Side-chain swaps in a minibinder against a Streptomyces acyl carrier protein

Our starting design is a helical minibinder of 89 residues, which lays its third and fourth helices against the target, an acyl carrier protein from Streptomyces.

Target sequence: MSDAVLAVLIDTLVTRFDTPPGSADAHTSLGETAVDSLALVELGLILEERLGTPVPEGVLHPEQTLREAAQALAALHSSGPAPVSAPPAFS

Starting design: SNHLTFEEMLELLERMADAIVERFIEDEGEKRSFKSKMMRYAALTALEEGEEEVKRLSKEIREEATEPMKENVKSFWREVMALRRERRA

A model of the two together, with the target as the first chain:
Amino acid sequence: MSDAVLAVLIDTLVTRFDTPPGSADAHTSLGETAVDSLALVELGLILEERLGTPVPEGVLHPEQTLREAAQALAALHSSGPAPVSAPPAFS
Amino acid sequence: SNHLTFEEMLELLERMADAIVERFIEDEGEKRSFKSKMMRYAALTALEEGEEEVKRLSKEIREEATEPMKENVKSFWREVMALRRERRA
């Protein structure tokens, strides 16, 4: 599961944050991707939409490798969203 | 009762953008330029259109924001994304 999250993370960095294709891999740090503190917030917001789970500020930080960031993001998936009082929408 | 129109959403964001530029930017032309970028970013993001222009505006905002402005710009971005999610629902 974290491999799928890693792929989404790298794709987002390439498509939205000017990371050259092939220049980043699992061992690259977020700080090496030219992403600063503002960009990290925007990245978290984009990933929240792509992954379907809240990404609180502070989950991503520049010292993480992309592998570590993907693992942190994948761990959010196992927490799940807060329960909603409304019934499921599919009916 | 709490359903906001697109125009009402942009009015809320415009008040945030005004507060930011009034607090942190002295030059009137720079205020207008930075505010215009923030508002265009917000409109396009909420409409889910113009992804290349959104990317460019985001980069320009990040590059032009001074250190004291950064927390307020982060709050603006969070509100844009929250309103986009509300509009989708």

On binder helix 3, K55 and K59 form salt bridges with target D18, while S58 and R62 join Y41 from helix 2 around target E42. On helix 4, V73, K74 and W77 cover target L38, M81 rests on target L45, and several basic residues pair with target E48, E49 and E57. Every structure and outcome here comes from computation, with no assay behind it.

Does K59D confer improved recognition of the target? Prediction: no, recognition worsens. Binder K59 pairs with target D18, and with aspartate there the complex cannot be modelled reliably. The likely cause is that an attraction becomes a repulsion between acids. We keep the starting design.

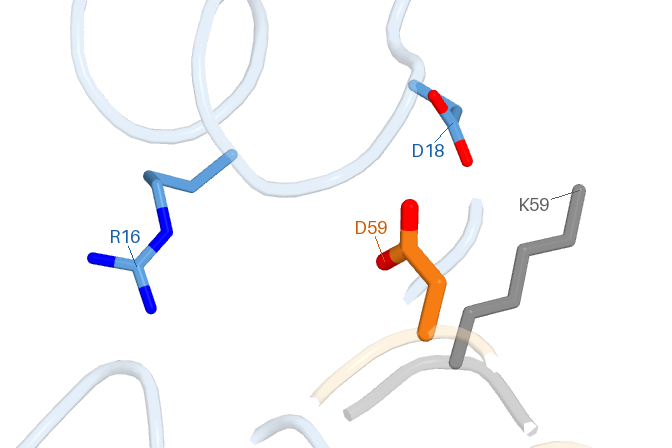
K59D near target R16 and D18, with the old side chain gray, the new one orange and target residues blue. Here and below, any dashes link polar atoms that lie close in one sampled model; the text goes by what most predictions agree on, which may be fewer bonds.

Following K55M, how does the binder compare with the best design so far? Prediction: it binds comparably. Methionine gives up the salt bridge to target D18 but lies against both D18 and R16, so packing may compensate for the charge. The swap is not carried forward.

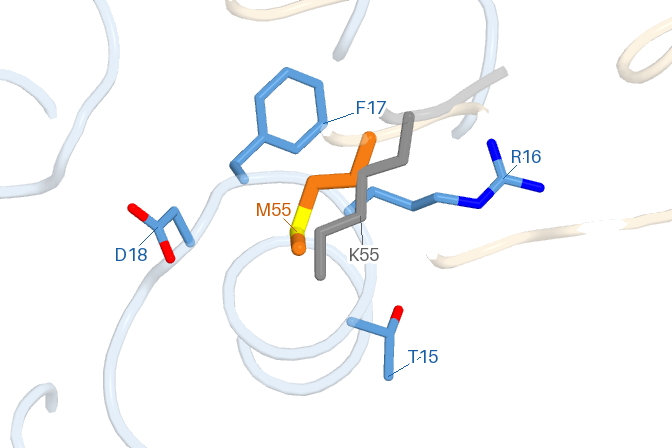
K55M beside target T15, R16, F17 and D18.

Would R62E/K74A be a gain or a loss for binding? Prediction: a large loss. Binder R62 lies across target F17, L38 and A39 and pairs with E42, while binder K74 touches target L38 and V41 and pairs with E57. The variant finds no convincing placement. Both the charge reversal and the shortened side chain could contribute.

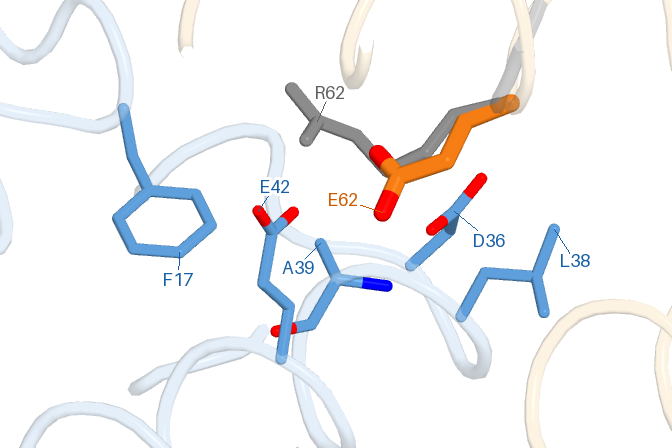
R62E overlaid on the earlier pose, near target F17, L38, A39 and E42.

Is W77L/R84K an upgrade or a downgrade? Prediction: an upgrade. On helix 4, leucine keeps tryptophan's contact with target L38 but leaves E42, and lysine preserves the salt bridge to target E49. Removing a bulky ring beside an acid may help, though this trial cannot separate the swaps. Both are carried forward.

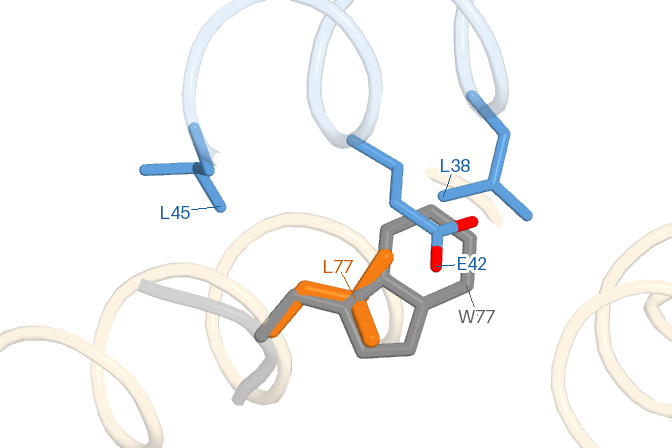
W77L among target L38, E42 and L45.

Can you tell me whether K55Y affects binding? Prediction: it seems to, and binding weakens. Tyrosine still leans on target R16, but the hydrogen bond moves from the backbone of T15 to that of R16. Elsewhere, binder E51 gains a salt bridge to target R16, while binder M81 leaves target E49. These mixed changes offer no clear explanation.

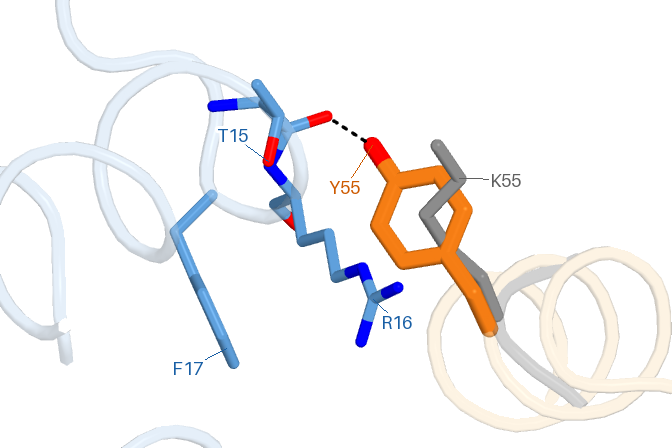
K55Y near target T15, R16 and F17, with the old binder overlaid on the new pose.

What does L77E/K84D/R88E do to binding? Prediction: it weakens binding greatly. Binder L77 sits on target L38, binder K84 pairs with target E49, and binder R88 grazes that same acid. With the swaps, no dependable arrangement emerges. Negative charges probably suit neither the nonpolar patch nor its acidic edge.

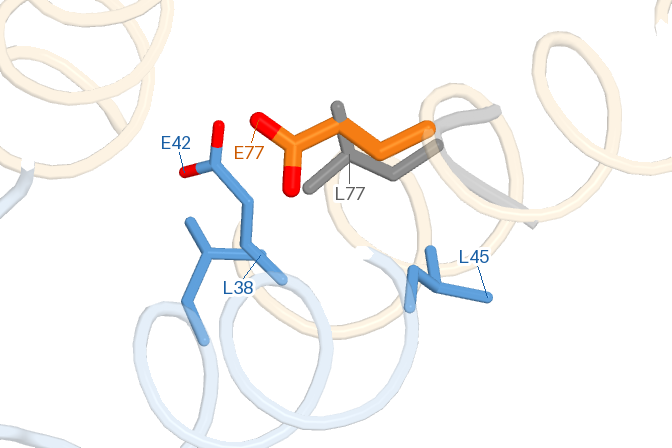
L77E overlaid on the earlier pose, near target L38, E42 and L45.

Does S58I/R62Q/K74R improve recognition? Prediction: no, recognition worsens sharply. Beforehand, binder S58 and R62 hold target E42, and binder K74 hydrogen bonds to target S37. Afterwards the binder's placement is uncertain. Isoleucine lacks the hydroxyl and glutamine the charge, which may leave E42 poorly partnered, but K74R could also matter.

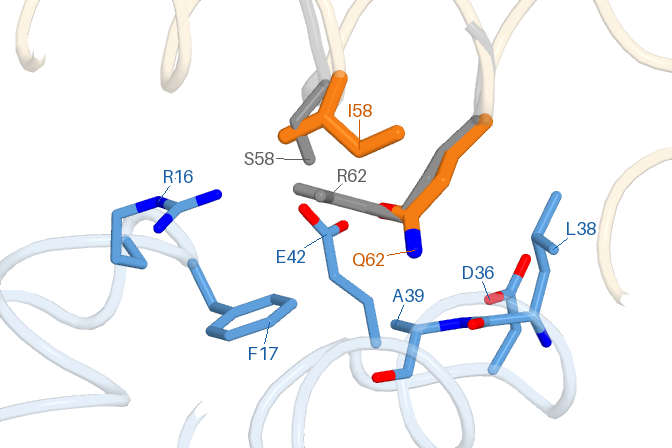
R62Q and S58I overlaid on the earlier pose, near target F17, L38 and E42.

After Y41S/K55E, how does the binder compare with the best design so far? Prediction: it binds far worse. Binder Y41 hydrogen bonds to target E42, and binder K55 to the backbone of target T15. The variant yields no trustworthy complex. Serine may be too short to reach, and glutamate may be unwelcome near target D18.

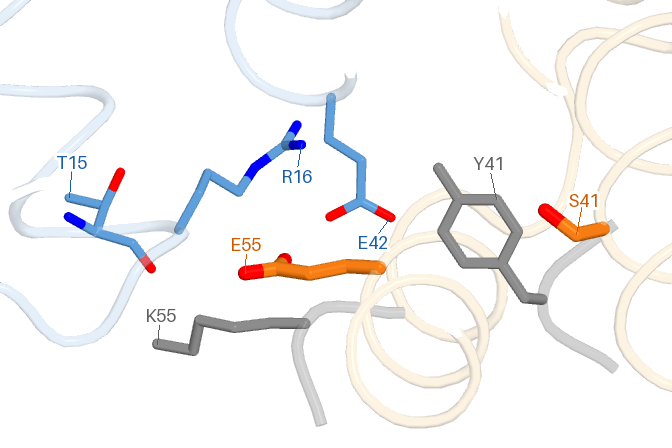
K55E and Y41S with target T15, R16 and E42.

Would L77V be a gain or a loss? Prediction: a loss. Leucine rests on target L38, whereas valine only brushes L45, and binder M81 loses contact with target E49. Both side chains are nonpolar, so valine's shorter reach is the likely problem. Leucine stays.

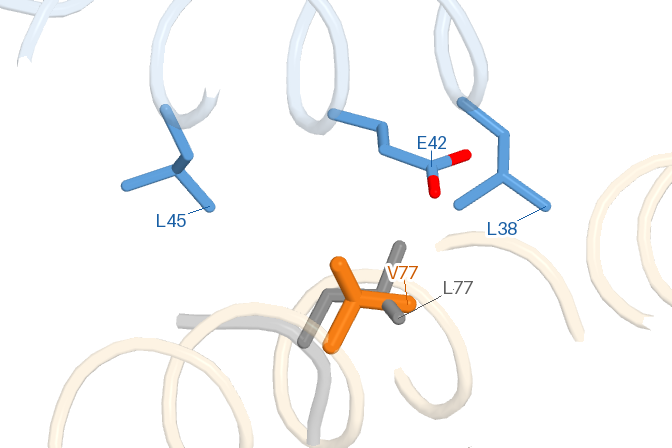
L77V among target L38, E42 and L45.

For binding, is S58A/R62Q an upgrade or a downgrade? Prediction: a steep downgrade. The swaps remove the hydroxyl and the positive charge that engage target E42, and the binder no longer docks convincingly. Binder K74 is untouched this time, so changing this helix 3 pair is enough to do the damage, although their shares remain unknown.

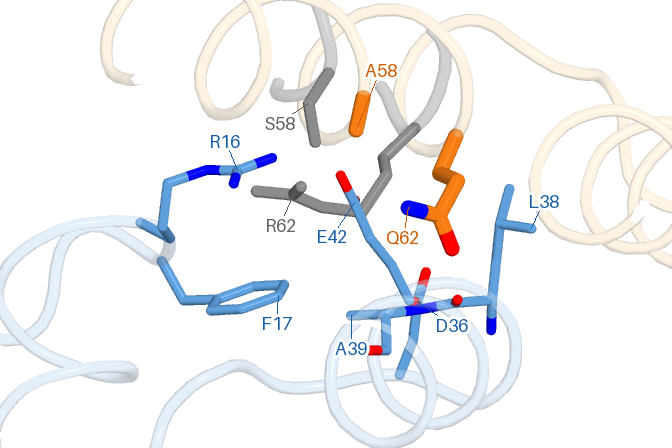
R62Q and S58A overlaid on the earlier pose, near target F17, L38 and E42.

Can you tell me whether K74R/K84R affects binding? Prediction: it seems to, and binding weakens greatly. Binder K74 fits against target S37, L38 and V41, and binder K84 pairs with target E49. Arginine keeps both charges, yet the variant cannot be placed reliably. Shape may matter, but the contacts do not explain so large an effect.

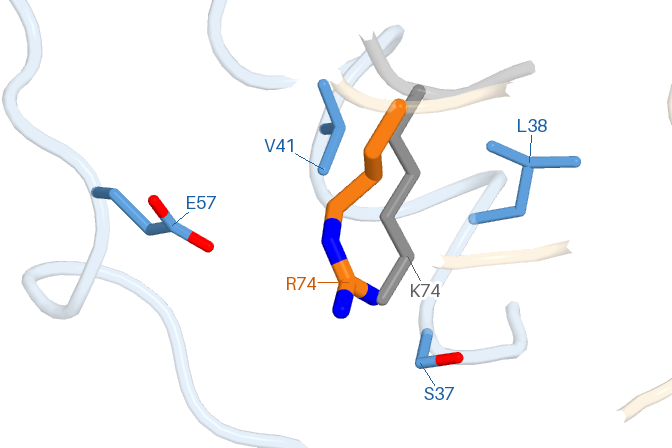
K74R near target S37, L38, V41 and E57.

What does V54I/M81W/E86M do to binding? Prediction: it strengthens binding greatly. On helix 4, tryptophan keeps methionine's contacts with target L45 and E49 and adds I46. Binder position 54 only skims target R16, before and after, and position 86 has no lasting contact. Elsewhere, binder Y41, K70 and L77 gain packing against target E42, L38 and V41, respectively. A broad ring covering nonpolar surface is a plausible explanation, though not isolated here. All three swaps are carried forward.

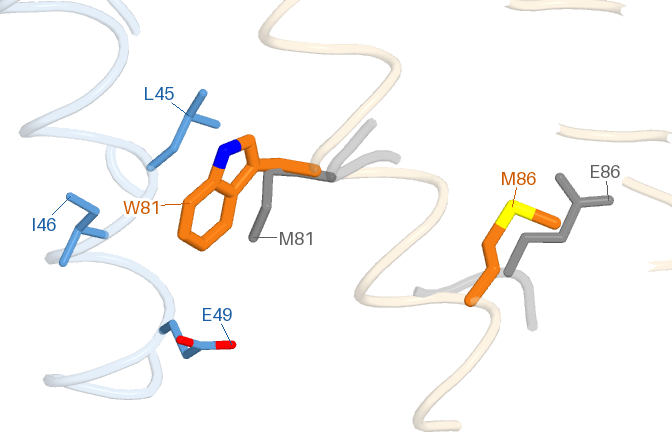
M81W and E86M, with target L45, I46 and E49.

Does I54R/K55M confer improved recognition? Prediction: no, recognition is much worse. Where isoleucine only skims target R16, arginine brings a like charge close to it, while also pairing with target E42. Methionine lies against target T15 and R16 but forfeits lysine's salt bridge to D18. Since K55M alone is neutral in the starting design, suspicion falls on the repulsion, though the background differs.

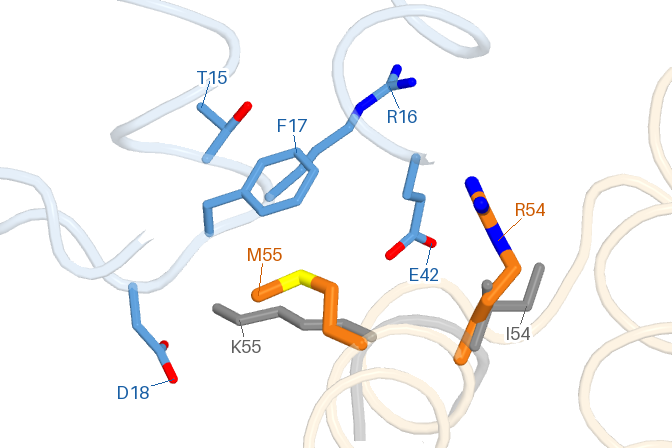
K55M and I54R near target T15, R16, D18 and E42.

Following W81M, how does the binder compare with the best design so far? Prediction: it binds far worse. Methionine keeps target L45 but loses I46 and E49, and binder L77 slips off target V41. This single reversal isolates position 81 and supports the idea that the ring's coverage drives much of the earlier gain. Tryptophan stays.

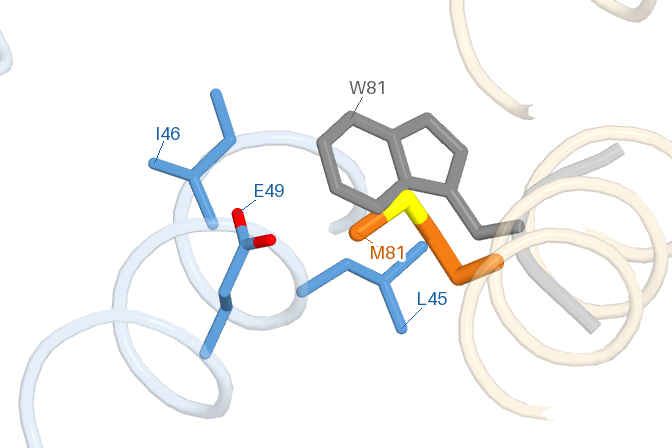
W81M against target L45, I46 and E49.

Would K84R be a gain or a loss? Prediction: a gain. Arginine keeps the salt bridge to target E49 and also lies against that residue, while binder E48 no longer crowds it with a like charge. That closer fit may explain the benefit, and the swap is carried forward. In hindsight, W77L probably helps in W77L/R84K and K74R probably hurts in K74R/K84R, although the surrounding design has changed.

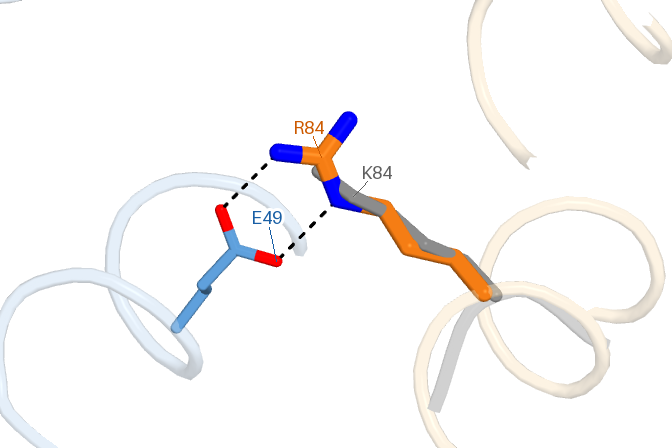
K84R beside target E49.

Is K74R/R85N/R88K an upgrade or a downgrade? Prediction: a large downgrade. Arginine at binder position 74 keeps target L38 and V41 but loses S37, hydrogen bond included. Asparagine at 85 gives up the salt bridge to target E48, and lysine at 88 pairs with target E49 without arginine's packing. Any of these losses could contribute.

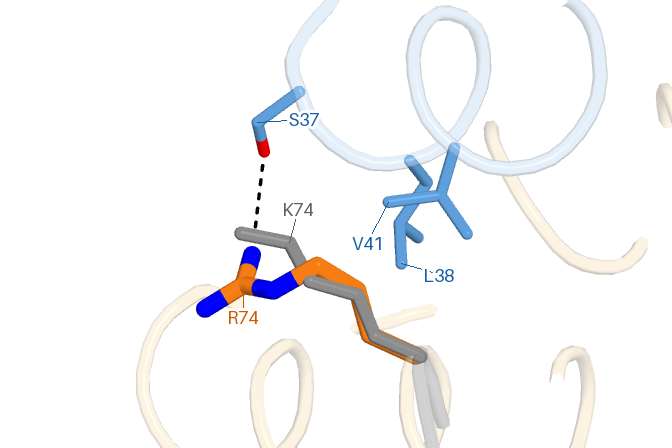
K74R near target S37, L38 and V41.

Can you tell me whether L77W/W81M affects binding? Prediction: it seems to, and binding weakens greatly. Binder L77 now makes only glancing contacts, and tryptophan there presses on target L38 and E42, but methionine at 81 loses target I46. W81M is very costly alone, so a ring at 77 apparently cannot substitute for one at 81. Neither swap is kept.

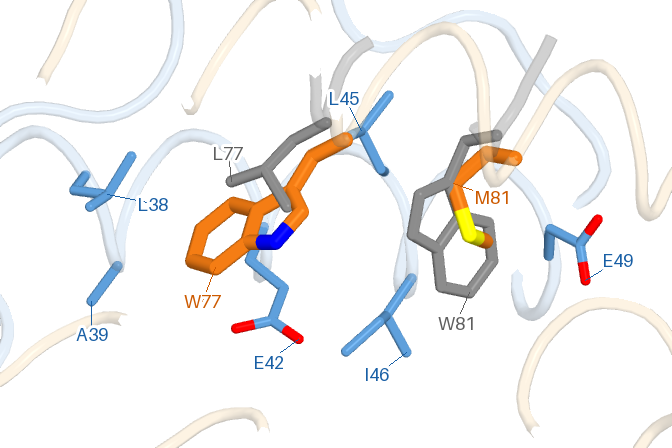
W81M and L77W with target L38, E42, L45, I46 and E49.

The best design overall carries V54I/W77L/M81W/E86M, with position 84 back at its original arginine. It is predicted to bind far better than the start, and its interface is modelled with confidence.

Final design: SNHLTFEEMLELLERMADAIVERFIEDEGEKRSFKSKMMRYAALTALEEGEEEIKRLSKEIREEATEPMKENVKSFLREVWALRRMRRA

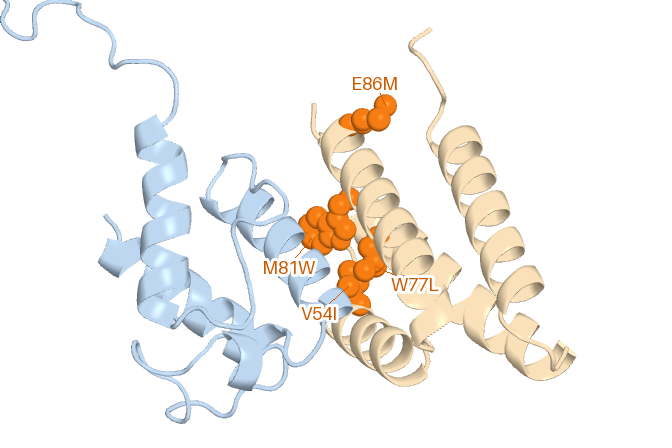
The whole final complex, with the target pale blue, the binder pale orange and side chains that differ from the start as orange spheres.

So what does this target want from a binder? The predictions favor nonpolar cover for target L38, L45 and I46, bordered by partners for the target's acids. On the binder, the clearest preference is tryptophan at 81. At 77, leucine does better than valine and, less certainly, tryptophan. Around them, the predictions favor keeping binder Y41, S58 and R62 at target E42, binder K59 at target D18, binder K74 at target S37, and arginines at 84, 85 and 88 facing target E48 and E49. Among these polar positions, only 59 and 84 are tested singly.

The predictions argue against acids on this face of the binder, against stripping target E42 of its partners, and probably against a positive charge crowding target R16. Binder position 55 tolerates methionine in the starting design, but tyrosine there is costly in a later one. Even lysine and arginine are not interchangeable: arginine is favored at 84, while every variant with arginine at 74 is predicted to bind far worse, though always alongside other swaps.